# Designing a minibinder against ribosomal protein uL11

The target is eukaryotic uL11, a protein of the large ribosomal subunit. The site spans strands, helices and nearby loops, mixing hydrophobic side chains with many basic ones.

Target sequence: MPPKFDPNEIKTVYLRVVGGEVGATSSLAPKVGPLGLSPKKVGDDIAKATADWKGLKITVKLVIQNRNAQIEVVPSAASLIIKALKEPPRDRKKVKHVKHNGNITFDDILTIARTMRARSMAKKLSGTVKEILGTSQSVGCTIDNCHPQDLIKQIDNGEIEIPEE

The starting binder, 69 residues long, meets it with two helices: DEEFRRWYYGSMRFLREEMPRVRKEDAEDEGGDPRRAEERAEMRDEILDAMDELELILVIYLEWREKHQ

This is the structural model for those sequences.
């Protein structure tokens, strides 16, 4: 018999997954079983919801109410940058490490910054853009074939103007 | 808010500074000891994972703040 619960109660669970993969039931069961959810169904739903993120390690948010889970992808800045690089998919068992030393455009950076705007404590879009460029430096890619640090300096110097939107 | 903001951006700056150092060491590795190359590759992945986890902490913090304010 399932335990009694408040059908209006909302519970939130965050999981790290590899996009597009059906997660192992053993890793899901301890986290979702007590909440009244089928680990198999949740695993299948996560794989479906993360199909656009195939092969990337990402965070998903489960919003659980009345024994139902809604699944939302919570992409990090790094995951958005790596997705923009359009690297070939890899089998994590065969290719463990990738340098991510490709190139994306400044328009890609702007798009990512706008996506991340609500999850940034910067006061202006230009601040969020600099945060995304800083993450790009850690990822290891170039922006319009420039190093991210050089673009940050150009933004600070006023040589590159960032739209308010 | 101010304590969290300082902690978050300080932590993120540390992670951003460590990654360039690791990548410089990769470029300087002539002929490469496979164990050291593997250790550096693991460190690069760990830094990216740490940045992702730190961003998740921010998301949780912002949701908590909205819920209580």
């Amino acid at each position: 018999m399932p335990p009694k619960f408040d059908p209006n109660e909302i519970k939130t669970v965050y999981l790290r997954v590899v996009g597009g993969e059906v997660g192992a039931t053993s890793s899901l069961a301890p986290k979702v079983g007590p909440l009244g959810l089928s680990p198999k169904k949740v695993g299948d739903d996560i794989a479906k919801a993360t199909a656009d993120w195939k092969g990337l390690k990402i965070t998903v948010k489960l919003v659980i109410q009345n024994r139902n889970a809604q699944i939302e992808v919570v992409p990090s800045a790094a995951s958005l940058i790596i997705k923009a690089l359009k690297e070939p998919p890899r089998d994590r068992k065969k290719v463990k490490h990738v340098k991510h030393n490709g190139n994306i455009t400044f328009d890609d950076i702007l798009t990512i910054a706008r996506t991340m705007r609500a999850r940034s404590m910067a006061k202006k879009l230009s601040g969020t853009v600099k945060e995304i460029l800083g993450t790009s430096q850690s990822v290891g890619c170039t922006i319009d074939n420039c190093h991210p640090q050089d673009l940050i300096k150009q933004i600070d110097n006023g040589e590159i103007e960032i739209p308010e939107e | 808010d101010e304590e969290f903001r300082r902690w978050y951006y300080g932590s993120m700056r540390f992670l951003r500074e460590e990654m360039p150092r690791v990548r410089k060491e990769d470029a300087e590795d002539e002929g490469g000891d496979p164990r050291r190359a593997e250790e550096r590759a693991e460190m690069r992945d760990e830094i990216l994972d740490a940045m992702d986890e730190l961003e998740l902490i921010l998301v949780i913090y912002l949701e908590w703040r909205e819920k209580h304010q």

All structures and binding effects here are computed predictions, not experimental findings. Each variant is compared with the parent sequence, meaning the best design so far.

## Phe4→Ser, Ala41→Ser, Glu55→Ser

Here Phe4→Ser, Ala41→Ser and Glu55→Ser sharply lower predicted binding. In the parent, these positions touch target Met121, His97 and Ser76 respectively, and Glu55 hydrogen-bonds to the target's Ala77 backbone. The variant cannot be placed reliably, so its contacts are unknown, though serine is plausibly too short to replace phenylalanine or glutamate.

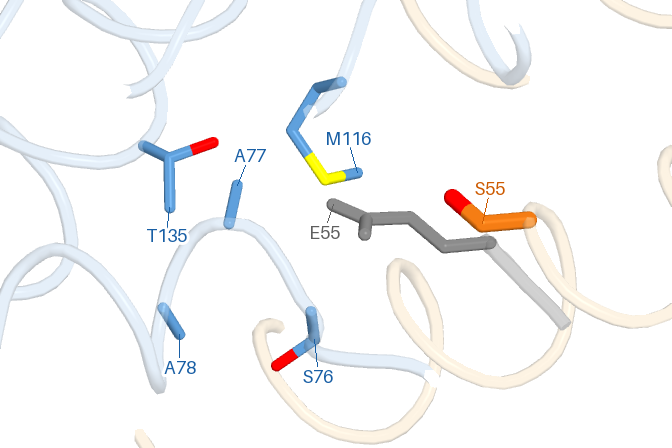
Glu55→Ser, old side chain gray and new one orange, with target residues including Ser76 and Ala77 in blue. Dashes in these pictures mark polar contacts in a single prediction; the description keeps to bonds found in a majority of the models.

## Arg16→His, Ala41→Gly

Taken together, binder edits Arg16→His and Ala41→Gly appear to favor binding in the model. Histidine stays against target Gly134 and trades arginine's hydrogen bond to the Glu131 backbone for one to Ser138. Where alanine rested on target His97, glycine makes a backbone hydrogen bond. Either new bond could help, and both edits carry forward.

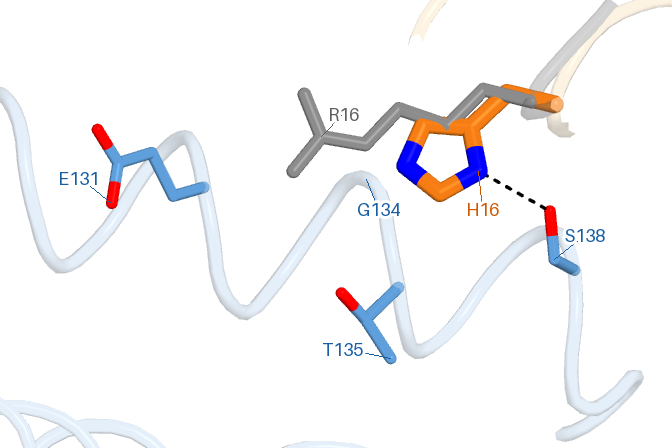
Binder Arg16→His beside target Glu131, Gly134 and Ser138.

## Glu42→Arg, Glu53→Gln, Leu58→Thr

The variant with Glu42→Arg, Glu53→Gln and Leu58→Thr is predicted to associate far less readily than the parent sequence. Arg42 only grazes target His97, as Gln53 does target Arg16. Thr58 still meets target Met121, but binder Tyr8 and Tyr9 lose it, suggesting that the hydrophobic cluster around this methionine loosens. The parent stays.

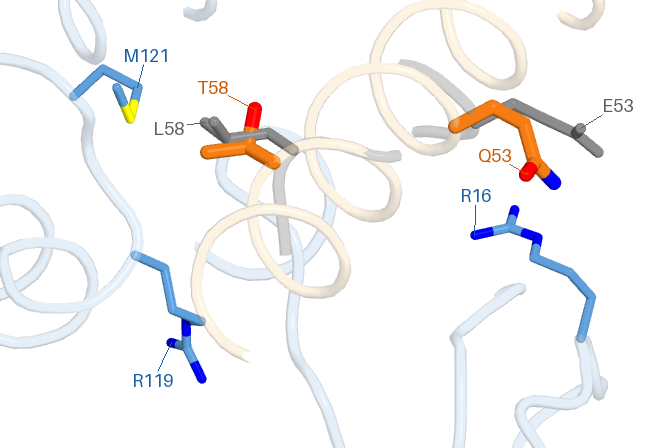
Leu58→Thr and Glu53→Gln with target Arg16, Arg119 and Met121.

## Tyr9→Val, Leu62→Val

With Tyr9→Val and Leu62→Val applied, binding is expected to be reduced, and neither is kept. Tyr9 lies against target Met121 and hydrogen-bonds to Glu131, whereas valine reaches neither. Val62 gives up target Arg119 and only brushes Ala118. Lost reach is the likely problem.

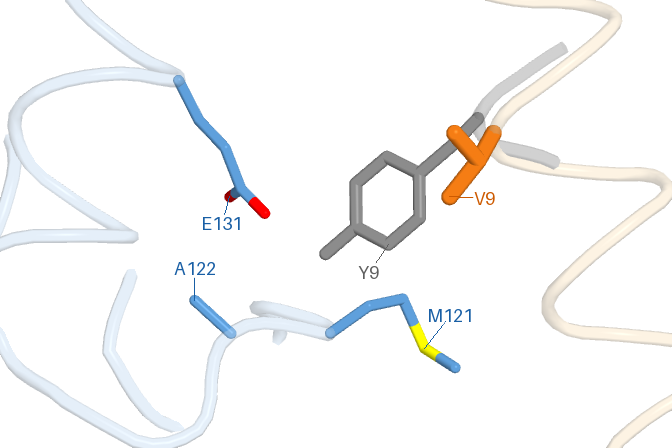
Tyr9→Val near target Met121, Ala122 and Glu131.

## Asp26→Glu, Glu42→Leu, Glu66→Arg

Here Asp26→Glu, Glu42→Leu and Glu66→Arg raise predicted binding, and all join the parent sequence. Their own contacts hardly change: position 26 skims target Lys99, 42 rests on His97, and 66 has no stable partner. The benefit may be indirect, since binder Glu30 gains a salt bridge to target Lys99 and binder Arg44 gains hydrogen bonds to the target backbone at His97 and Val98.

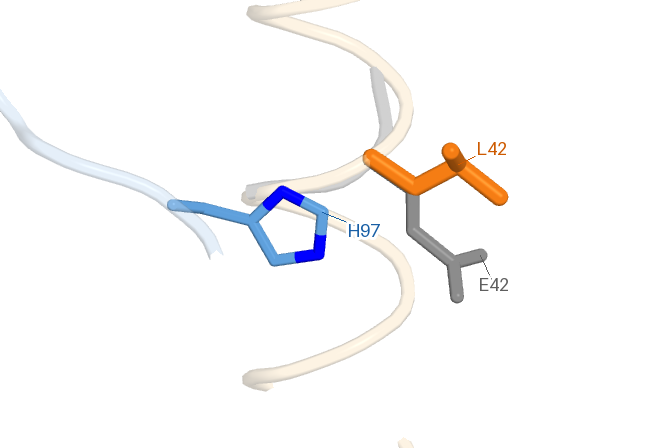
Glu42→Leu beside target His97.

## Glu38→Lys, Glu55→Asp, Leu62→Arg

As a set, Glu38→Lys, Glu55→Asp and Leu62→Arg strongly disfavor modelled binding and are dropped. Lys38 loses the hydrogen bond to target His97, and binder Arg23 releases the target's Ser138 backbone. Asp55 and Arg62 keep their predecessors' partners. Added positive charge near basic loops may hurt, particularly with Arg62 against target Arg119.

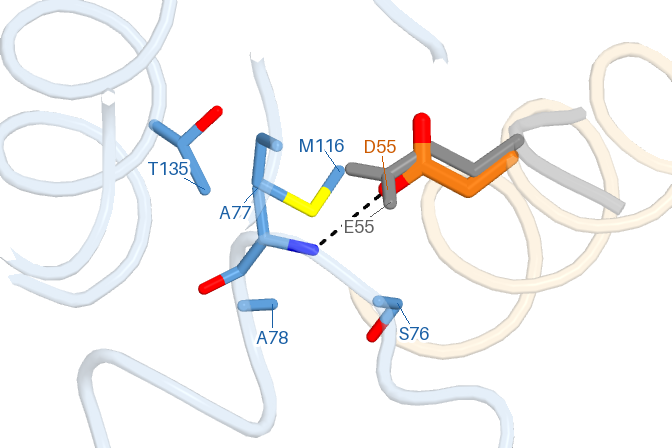
Glu55→Asp with target Ser76, Ala77 and Ala78.

## Arg44→Tyr, Ile60→Leu, Glu63→Asp

A binder carrying Arg44→Tyr, Ile60→Leu and Glu63→Asp is predicted to associate much less readily. Tyr44 exchanges arginine's bonds to the target's His97 and Val98 backbone for bonds to His100 and Val139. Leu60 keeps target Tyr14, and Asp63 gains a hydrogen bond to it. However, binder Leu42 loses its packing on target His97 and Asp45 its hydrogen bond there, perhaps outweighing the gains. The parent stays.

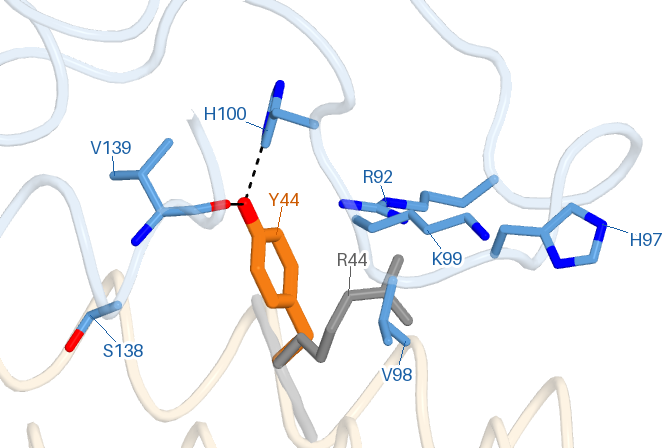
Arg44→Tyr among target Arg92, His97, Val98, His100 and Val139.

## Arg23→Asp, Glu38→Arg, Leu42→Arg

With Arg23→Asp, Glu38→Arg and Leu42→Arg applied, predicted binding is roughly maintained. Asp23 loses the hydrogen bonds to the target's Ser138 and Val139 backbone, and both new arginines scarcely reach target His97. Binder Arg44 also loses its backbone bonds, while Glu26 replaces Glu30 as the partner of target Lys99. The contacts do not explain why this costs so little. The edits are not adopted.

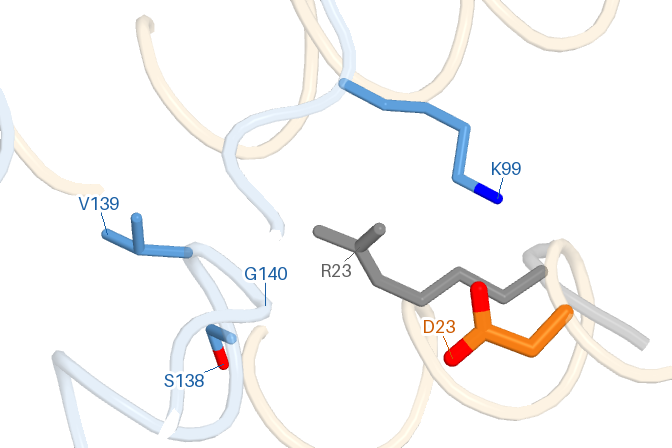
Arg23→Asp near target Lys99, Ser138 and Val139.

## Leu42→Glu, Leu54→Val

Here Leu42→Glu and Leu54→Val greatly lower computed binding and are discarded. Position 42 still touches target His97, and 54 has no lasting target contact either way. Binder Glu30 and Arg44 lose their bonds to the target loop, but the previous variant tolerates those losses. Valine's poor helix propensity might contribute, though the contacts leave the cause open.

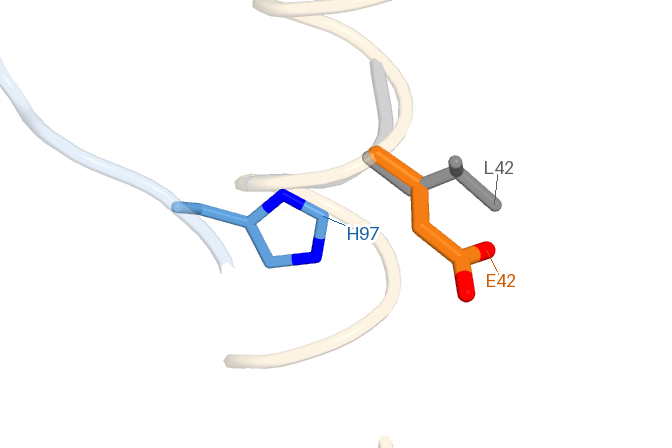
Leu42→Glu beside target His97.

## Tyr8→Trp, Leu48→Trp, Asp49→Trp

In combination, Tyr8→Trp, Leu48→Trp and Asp49→Trp appear to disfavor binding heavily in the model, so the parent stands. The original residues touch target Met121, touch Val139, and form salt bridges with target Arg16 and Lys57, respectively. No dependable complex emerges for the variant. Excess bulk and lost charge pairing are both reasonable suspects.

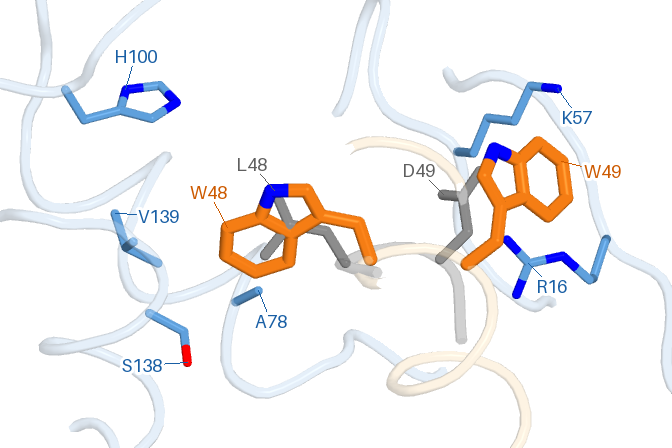
Leu48→Trp and Asp49→Trp with target Arg16, Lys57 and Val139.

## Met19→Ala, Pro20→Ala, Asp45→Glu

The Met19→Ala, Pro20→Ala and Asp45→Glu variant is predicted to associate more readily and becomes the parent sequence. Asp45 hydrogen-bonds to target His97. The longer glutamate still lies against that residue but reaches target Arg90 for a salt bridge and the Val98 backbone for a hydrogen bond. Ala19 retains contact with target Ser138, and Ala20, without a steady partner, may stabilize the first helix by replacing proline. The contributions cannot be separated.

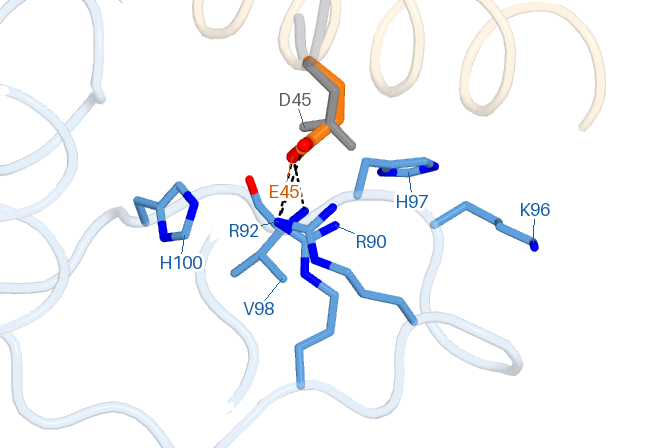
Asp45→Glu among target Arg90, His97 and Val98.

## Tyr9→Ser, Leu42→Thr, Glu45→His

With Tyr9→Ser, Leu42→Thr and Glu45→His in place, binding is expected to fall steeply, and none is kept. Ser9 loses target Met121 and Glu131, and binder Tyr8 also leaves the methionine. Thr42 and His45 hydrogen-bond to target His97, which apparently cannot offset the missing aromatic ring and the lost salt bridge to target Arg90.

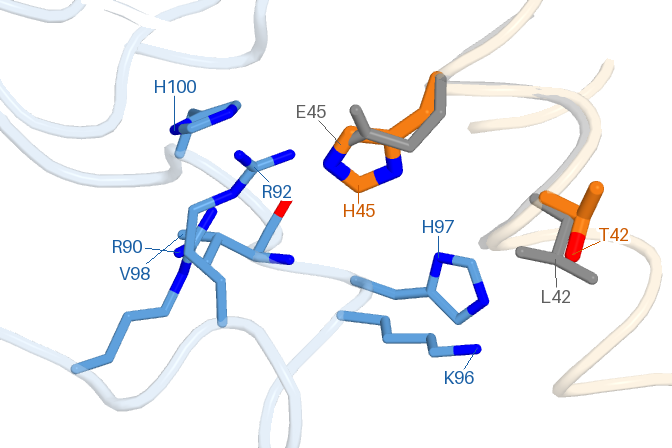
Glu45→His and Leu42→Thr with target Arg90, His97 and Val98.

## Asp52→Tyr, Ile60→Met, Leu62→Tyr

Here Asp52→Tyr, Ile60→Met and Leu62→Tyr lower predicted binding by a wide margin. Met60 and Tyr62 keep target Tyr14 and Arg119 respectively. Tyr52 touches more of the target, bonding to its Thr59 and Val74 backbone, but forfeits aspartate's salt bridge to target Arg16 and hydrogen bond to Ser76. A compact acid may suit this spot better than a broad ring. The parent is unchanged.

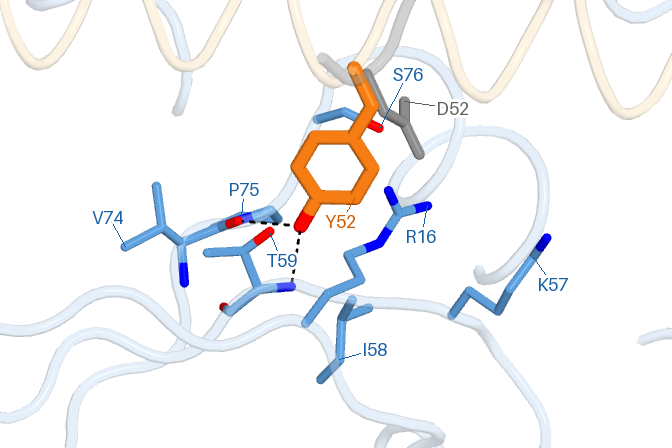
Asp52→Tyr with target Arg16, Thr59, Val74 and Ser76.

## Leu15→Asn, Arg44→Ile, Glu63→Tyr

Taken together, Leu15→Asn, Arg44→Ile and Glu63→Tyr strongly disfavor computed binding and are dropped. Isoleucine cannot supply arginine's hydrogen bond to the target's Val98 backbone, and it also leaves Lys99. Asn15 merely grazes target Ser138, and Tyr63 finds no stable partner. Binder Arg23 and Glu38 lose bonds to target Lys99 and His97, suggesting wider loosening along that loop.

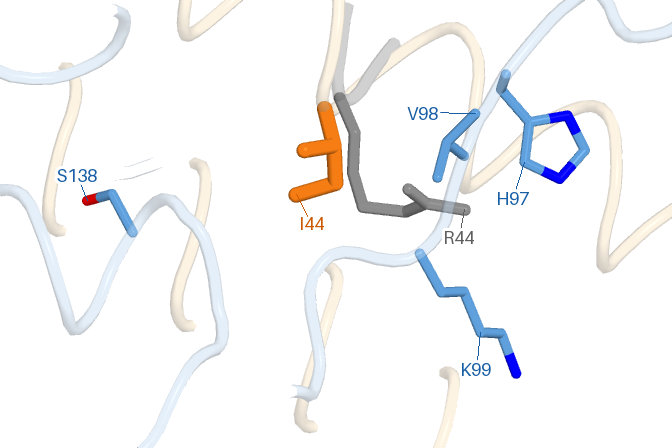
Arg44→Ile near target His97, Val98, Lys99 and Ser138.

## Ala19→Glu, Glu38→Val, Glu45→Gln

The variant combining Ala19→Glu, Glu38→Val and Glu45→Gln is modelled to associate far less readily, so the parent remains. Glu19 still meets target Ser138, but Val38 loses His97, and Gln45 loses Arg90, His97 and Val98. Binder Arg23 shifts to the target's Gln137 backbone. Removing acids that face a basic loop probably contributes.

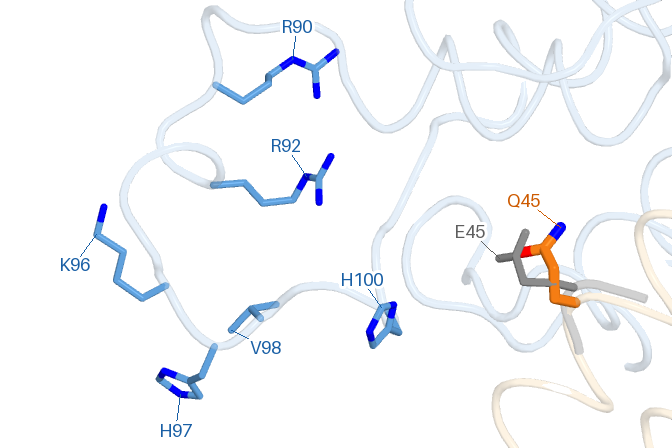
Glu45→Gln among target Arg90, His97 and Val98.

## Tyr9→Arg, His16→Leu

With Tyr9→Arg and His16→Leu applied, predicted binding is reduced, and neither is kept. Arg9 loses target Glu131 and hardly reaches Met121, which binder Phe4 also releases. Leu16 stays against target Gly134, but its nonpolar side chain cannot hydrogen-bond to Ser138. Either edit could account for the decline.

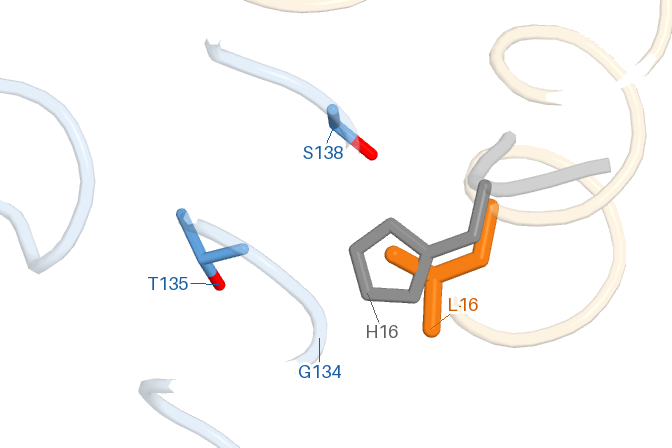
His16→Leu beside target Gly134, Thr135 and Ser138.

## The resulting design

The best design carries Arg16→His, Met19→Ala, Pro20→Ala, Asp26→Glu, Ala41→Gly, Glu42→Leu, Asp45→Glu and Glu66→Arg. It is predicted to bind far better than the start, with a confidently modelled interface.

Final sequence: DEEFRRWYYGSMRFLHEEAARVRKEEAEDEGGDPRRAEERGLMREEILDAMDELELILVIYLEWRRKHQ

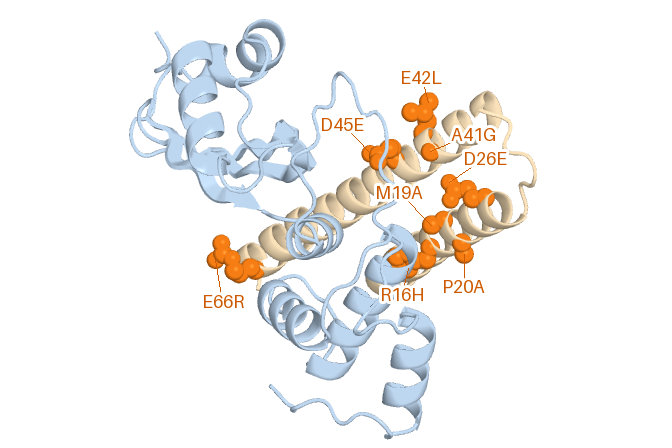
The final complex, target pale blue and binder pale orange, with side chains that differ from the start as orange spheres.

## What uL11 wants from a binder

Every variant combines edits, so preferences at single positions are inferences. Around target Met121, the predictions favor a hydrophobic cluster of binder Phe4, Tyr8, Tyr9 and Leu58, with Tyr9 also bonding to target Glu131. Binder His16 offers a hydrogen bond to target Ser138. Along the binder's second helix, nonpolar Leu48, Met51, Leu56, Val59, Ile60 and Leu62 cover target Val139, Thr135, Tyr14 and Arg119.

For the basic patches, the predictions favor well-placed acids: binder Glu45, Asp49 and Asp52 pair with target Arg90, Lys57 and Arg16. Binder Arg44 and Glu55 add bonds to the target backbone, and leucine at 42 sits against target His97. Binder positions 23, 38 and 42 nevertheless tolerate at least one joint replacement.

The predictions argue against replacing binder Tyr9 or Arg44, shrinking the hydrophobic cluster, neutralizing position 45, or putting large aromatics at 48, 49 and 52, even where a bigger side chain touches more of the target.